User: The target is UPF0102 protein IAG03_00280, from Eubacteriales.

Target sequence: MNTASGAFGEQYTAAYLQKHGFTVLERDFSVRGGELDIIARNAQYLIFVEVKTRSQGALTAPAEAVTAAKRRRIARAALCYLQAHPSDLQPRFDVACVEITQEKPMRVTSFSYFANAFFPEVGFF

Starting nanobody, numbered sequentially along the chain: QVQLQESGGGLVQAGGSLRLSCAASGNIFGIAAMGWYRQAPGKEREFVAGITSRRFTYYADSVKGRFTISRDNAKNTVYLQMNSLKPEDTAVYYCAVVAVRPGTRYELDDYWGQGTQVTVSS

The predicted pose of the binder on its target:
């Protein structure tokens, strides 16, 4: 997936979250050793969202699990964010899977959202 | 830097309890997370429990419901209350701490204890 496709999938996911009652706090949050695509909140959760964007027909499987290495990077970035922006909201790690057209104009052909997609036990240490 | 002192390990019969402690000292500007790992003979080190500065807790499935992690921020100390111990819990338990690197906003450093032996006899 190229950068334009990734940005499109991220923007689609941010709009989805806003429509479902979340306030988007950060996009493309990066620190040494970690990154997060979207950070958002509602009244109960502070969510850390990884967005996976794929072209239709390029995918060999519907949604891929986030690798252990990627989970560690996401968890590290979330910990850095929480240290700098303390919050009493329950942390939650989500994955959005966005499938788009192979040709322009880019359109979302499939969208799946996995709340509580993984547990951060590896990435804190 | 940061020094970790673990205590509370030992020998206990199955069904018993132990409480581990790990105190962080030294040049501490903030502790983002504290936790426990364990390593049994012939096995890889595995996550046991972790706690953030806001006291959100995380547990490995194998210990959920039996172990409780807590922290005393004033003492920079993390505790692991281990109840209903099983022979399978026998391992060296390592304290782990994620500390804020002095003079930075987002730099974190990891520190590990020397380990304390927990042995659960049948």
């Amino acid at each position: 997936m190229n950068t334009a496709s990734g940005a499109f999938g991220e923007q689609y996911t941010a709009a989805y979250l806003q429509k479902h009652g979340f306030t988007v706090l950060e996009r493309d949050f990066s620190v040494r050793g970690g990154e997060l695509d979207i950070i958002a909140r509602n009244a109960q959760y502070l969510i850390f969202v990884e967005v996976k964007t794929r072209s239709q027909g390029a995918l060999t499987a519907p949604a891929e699990a986030v690798t252990a290495a990627k989970r560690r990077r996401i968890a590290r970035a979330a910990l850095c964010y929480l240290q700098a922006h303390p919050s009493d909201l329950q942390p939650r790690f989500d994955v959005a899977c966005v499938e788009i057209t192979q040709e322009k104009p880019m359109r979302v052909t499939s969208f799946s959202y996995f709340a509580n997609a993984f547990f951060p036990e590896v990435g804190f240490f | 830097q940061v020094q970790l002192q673990e205590s509370g390990g030992g020998l206990v019969q199955a069904g018993g309890s132990l409480r581990l402690s790990c105190a962080a000292s030294g040049n501490i500007f903030g502790i983002a997370a504290m936790g426990w790992y364990r390593q049994a003979p012939g096995k890889e080190r595995e996550f046991v429990a972790g706690i953030t500065s806001r006291r959100f807790t995380y547990y490995a499935d194998s210990v959920k419901g039996r172990f409780t992690i807590s922290r005393d921020n004033a003492k920079n100390t993390v505790y692991l209350q281990m109840n209903s111990l099983k022979p399978e819990d026998t391992a060296v338990y390592y304290c782990a701490v994620v500390a804020v690197r002095p003079g930075t906003r987002y730099e974190l450093d990891d520190y590990w204890g020397q380990g304390t032996q927990v042995t659960v006899s049948s």

Model: All structures and binding effects here are computed predictions, and none is measured.

User: The first trial makes F56→G and Y58→G in the binder's CDR2, and A96→P in CDR3. What happens?

Model: The design is far inferior by the score, and no reliable binding arrangement emerges. Originally, F56 lies against target D88 through P91, Y58 against target F119, P120 and F124, and A96 against target F125. Glycine removes two rings and proline constrains the backbone, so any of the replacements could be responsible.

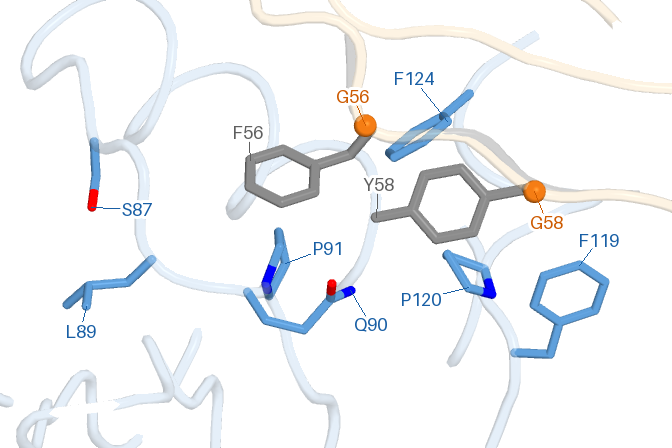
F56→G and Y58→G overlaid on the earlier pose near target P91 and F124, with old side chains gray, new ones orange and target residues blue. Dashes in these pictures mark polar contacts in a single prediction; a bond that most other predictions lack is treated as absent in the text.

User: What about Y106→W, L108→F and D110→E, all in CDR3?

Model: These are predicted to diminish binding sharply, leaving the pose uncertain. In the starting design, Y106 meets target F29, V31, C80 and A84, L108 meets target L79 and C80, and D110 forms a salt bridge with target R76. Each replacement is larger, so crowding is plausible.

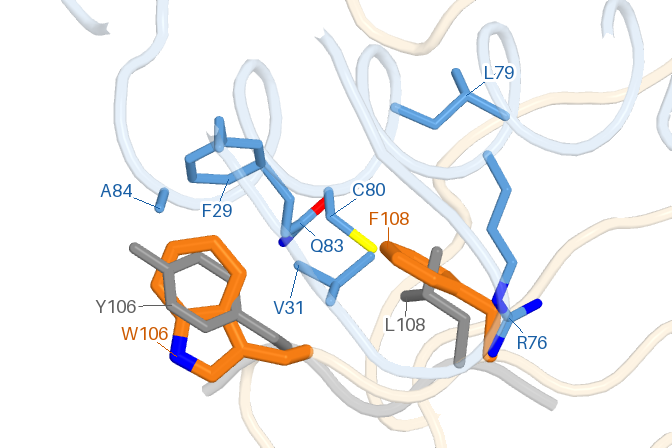
Y106→W and L108→F near target V31, L79 and C80.

User: And Y106→S alone?

Model: The modelled interface holds about level. Serine only grazes target V31 and C80, and binder A32 and V98 lose target L79, while binder R105 gains target A84. The tyrosine ring appears dispensable here, so the starting design remains the running best.

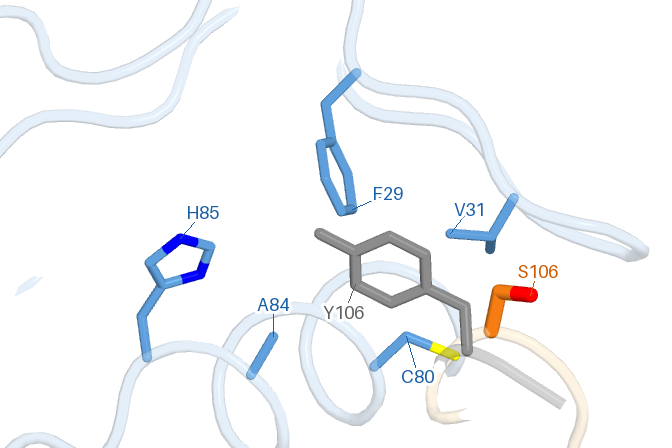
Y106→S near target F29, V31, C80 and A84.

User: How does G35→F in CDR1 fare with V98→W and E107→F in CDR3?

Model: The modelled interface deteriorates severely, with no dependable placement of the binder. Beforehand, G35 skims target F125, V98 touches target L79 and F125, and E107 pairs with target R32. The new rings may overfill the space, and that salt bridge becomes impossible, but the effects cannot be separated.

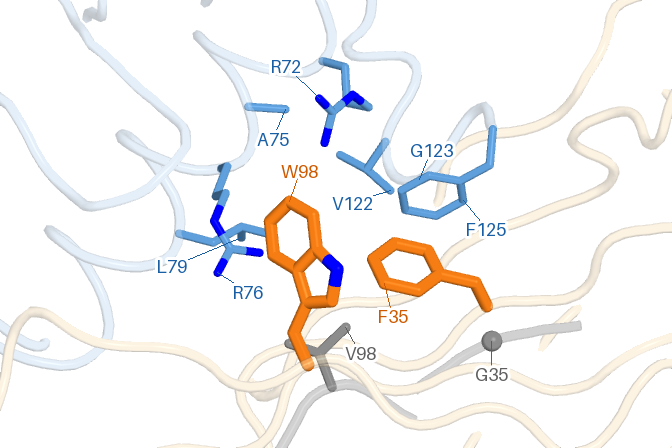
V98→W and G35→F near target L79 and F125.

User: Suppose G35→A comes with Y59→R in CDR2?

Model: Predicted binding is essentially unchanged, and neither is kept. Alanine's methyl group makes fuller contact with target F125, while arginine loses the tyrosine's faint touch on target F119. A small side chain seems tolerable at 35.

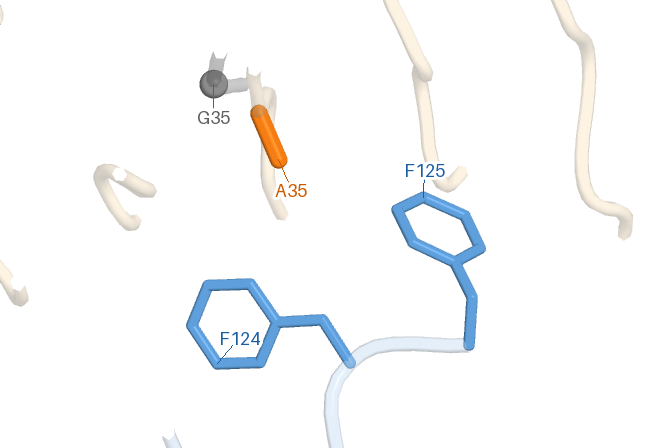
G35→A beside target F124 and F125.

User: What does T52→V do in CDR2?

Model: It is predicted to boost binding and becomes the running best. Threonine touches target F124; valine keeps that contact and adds target L79. Exchanging a hydroxyl for a methyl probably suits these greasy neighbours. Meanwhile, the salt bridge to target D88 passes from binder R54 to R55, and binder L108 reaches target R76.

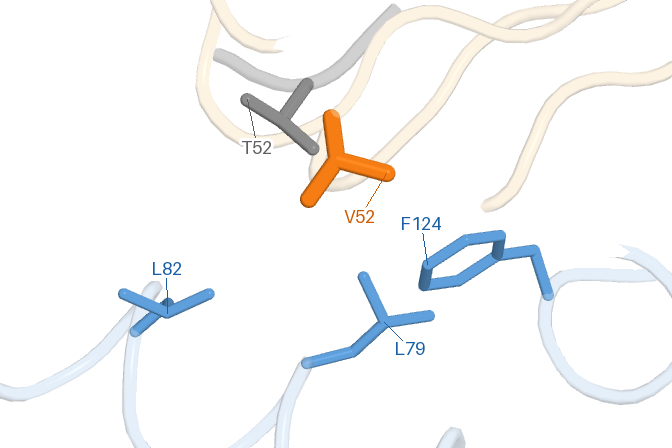
T52→V near target L79, L82 and F124.

User: With V52 in place, what follows from F56→Q?

Model: The modelled interface deteriorates. Phenylalanine covers target L89, Q90 and P91, whereas glutamine retains only P91. Binder F47 gains target F125, but W112 loses it, and the R55 salt bridge and binder Y37's hydrogen bond to the target E121 backbone disappear. A flexible, polar side chain seems a poor substitute for the ring.

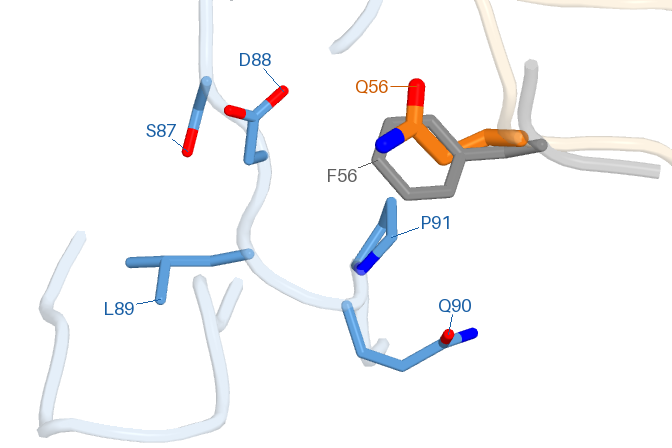
F56→Q near target L89, Q90 and P91.

User: Next are F29→S in the binder's CDR1 and Y106→K. What is the result?

Model: The pair is superior by the score and joins the running best. Binder F29 has no consistent target contact, while S29 hydrogen-bonds through its backbone to target Q83. K106 keeps target V31, gives up C80 and A84, and forms a backbone-to-backbone hydrogen bond with target R32. Binder V100 also gains target C80. The new bonds may help, though neither replacement can be credited alone.

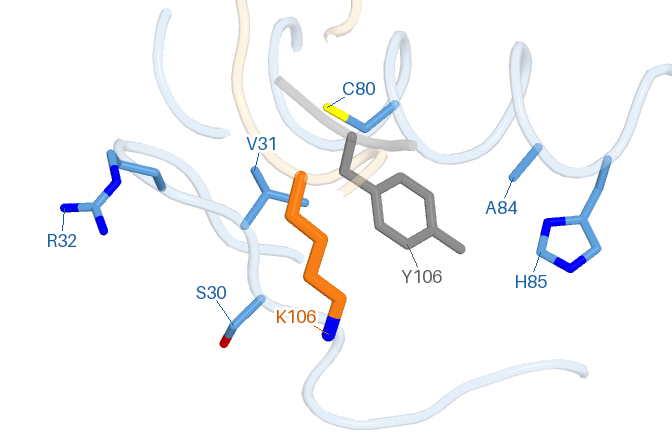
Y106→K near target V31, R32 and C80.

User: How about V98→A and R105→P in CDR3?

Model: The score is about even, so the running best stands. Alanine keeps target F125 but loses L79; proline leaves target A84 and just brushes C80. Binder L108 gains target L79 and a hydrogen bond to target R76, perhaps offsetting the losses.

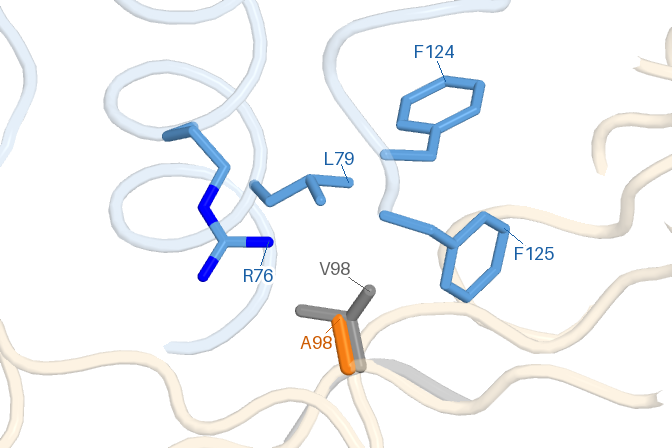
V98→A near target L79 and F125.

User: And G35→S, V52→T and V98→A together?

Model: This combination is predicted to diminish binding. S35 settles against target F125, but T52 and A98 both lose target L79. The S29 hydrogen bond and R55 salt bridge also go. Weaker coverage of L79 is a possible cause, consistent with valine's earlier advantage at 52.

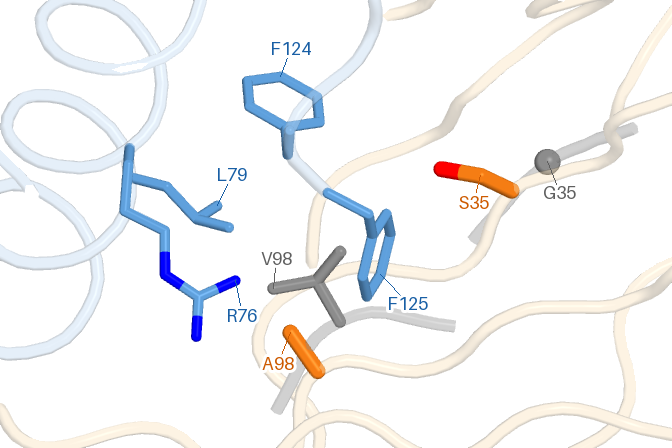
V98→A and G35→S near target L79, F124 and F125.

User: What comes of A33→Y in CDR1, with V100→I and K106→Y?

Model: The modelled interface improves, and all three enter the running best. Y33 adds target F124 to alanine's contacts with L79 and F125, plausibly filling out a hydrophobic cluster. I100 keeps target Q83 but loses C80. Y106 trades the backbone bond for renewed contact with target F29, C80 and A84. Binder D110 gains target F125, while the S29 hydrogen bond disappears. This trial alone cannot apportion the gain.

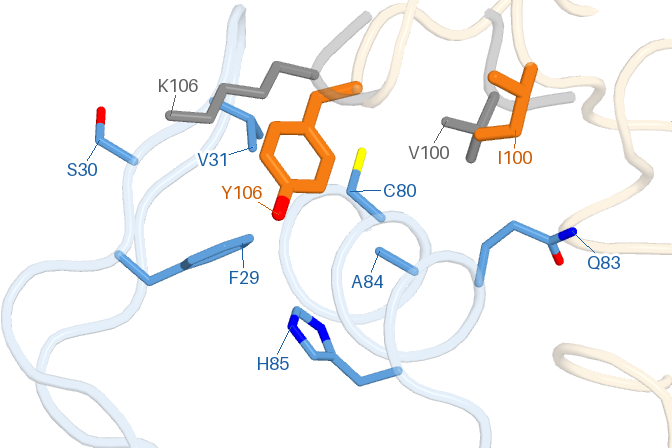
K106→Y and V100→I near target V31, C80, Q83 and A84.

User: Does R54→D in CDR2 matter?

Model: Predicted binding hardly moves, and R54 stays. Neither side chain holds a lasting target contact in this design, which probably explains why reversing the charge is tolerated.

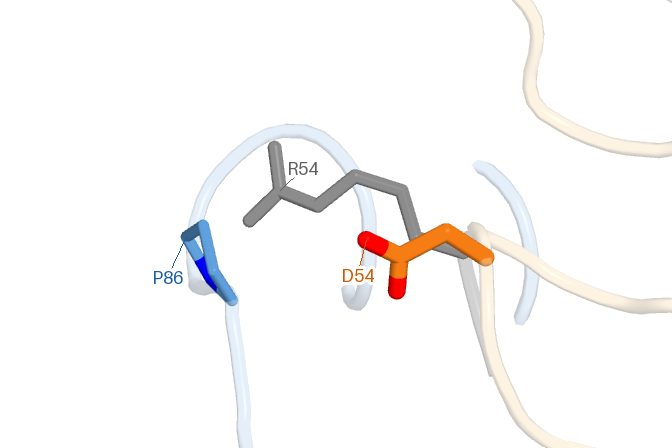
R54→D near target P86.

User: What about G30→E and A32→T in CDR1?

Model: The variant is far inferior by the score. Glancing contacts become closer ones, E30 with target Q83 and T32 with target L79 and Q83. Elsewhere, binder Y37 and A96 lose target F125, and binder Y58 shifts from target F124 toward P91, F119 and P120. Extra bulk against this helix may pull the binder off the target's aromatic tail.

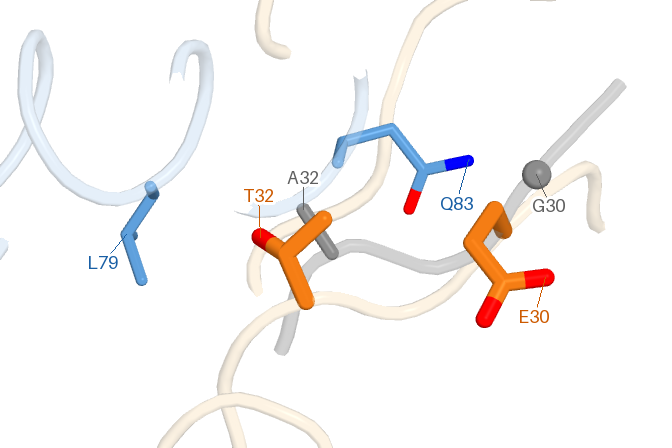
A32→T and G30→E beside target L79 and Q83.

User: And F56→Y?

Model: It is predicted to diminish binding. Tyrosine keeps target P91 and hydrogen-bonds to the backbone of target S87 and L89, but loses phenylalanine's close fit against D88 and L89. Those bonds may not repay the cost of taking a hydroxyl out of water. As with glutamine, added polarity seems unwelcome.

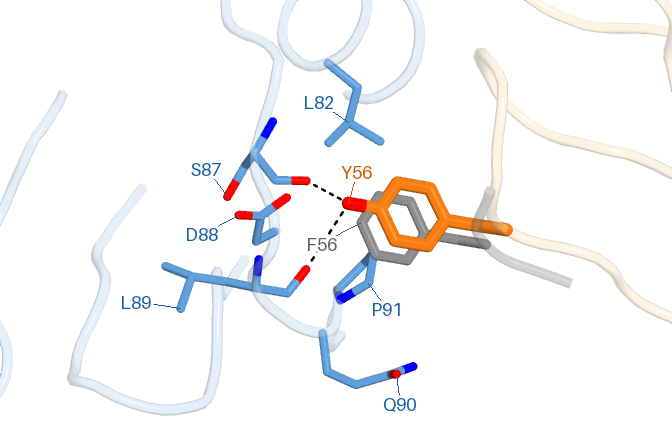
F56→Y near target S87, L89 and P91.

User: What happens with Y33→A alone?

Model: The modelled interface deteriorates. Alanine still touches target L79 and F125 but cannot reach F124, and binder D110 loses target F125, although binder Y58 regains target P120. This isolates a benefit of Y33, probably from its ring spanning all three hydrophobic residues.

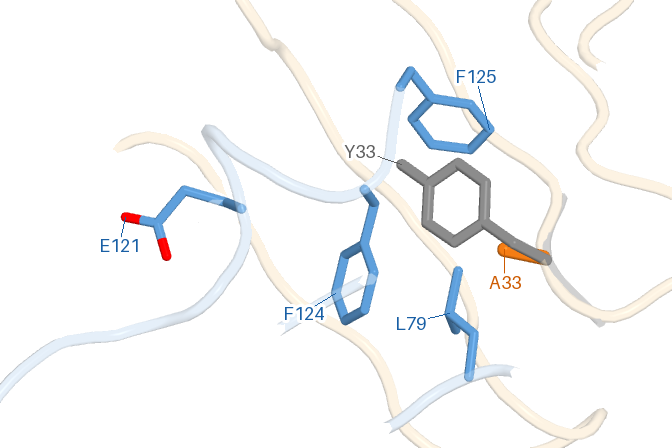
Y33→A near target L79, F124 and F125.

User: Which design is best overall, and what does this target want?

Model: The best carries F29→S, A33→Y, T52→V and V100→I, with Y106 restored. It is far superior to the start by the score, and its interface is predicted with confidence.

Final sequence: QVQLQESGGGLVQAGGSLRLSCAASGNISGIAYMGWYRQAPGKEREFVAGIVSRRFTYYADSVKGRFTISRDNAKNTVYLQMNSLKPEDTAVYYCAVVAIRPGTRYELDDYWGQGTQVTVSS

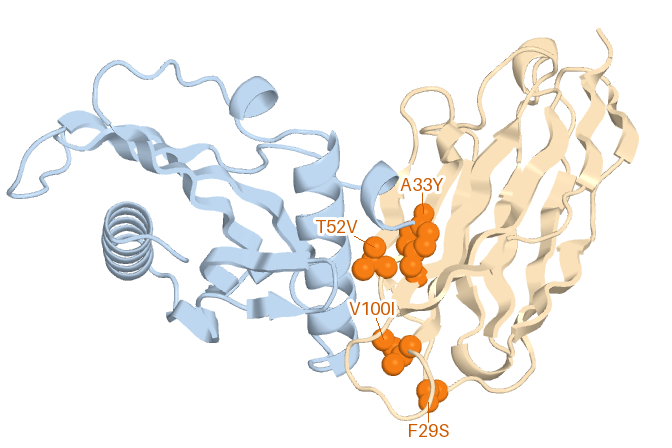
The final complex, with the target pale blue, the binder pale orange and side chains that differ from the start as orange spheres.

The predictions favor hydrophobic coverage of target L79, F124 and F125. The clearest support is for tyrosine at binder position 33 and valine at 52, with Y37, Y58, A96, V98 and W112 completing the patch. Position 56 prefers phenylalanine against target D88, L89 and P91.

Around this core, binder R55 pairs with target D88, and binder D110 with target R72 and R76, so complementary charges look worth keeping, though neither is tested alone. Binder I100 and L108 line the target helix, and position 106 accepts several kinds of side chain. Charge at 54 appears to matter little.

The predictions argue against glutamine or tyrosine at 56, threonine at 52 and alanine at 33. With less certainty about individual positions, they also disfavor stripping the CDR2 rings while adding proline at 96, enlarging 30 and 32 together, and introducing several bulkier side chains at once in and around CDR3.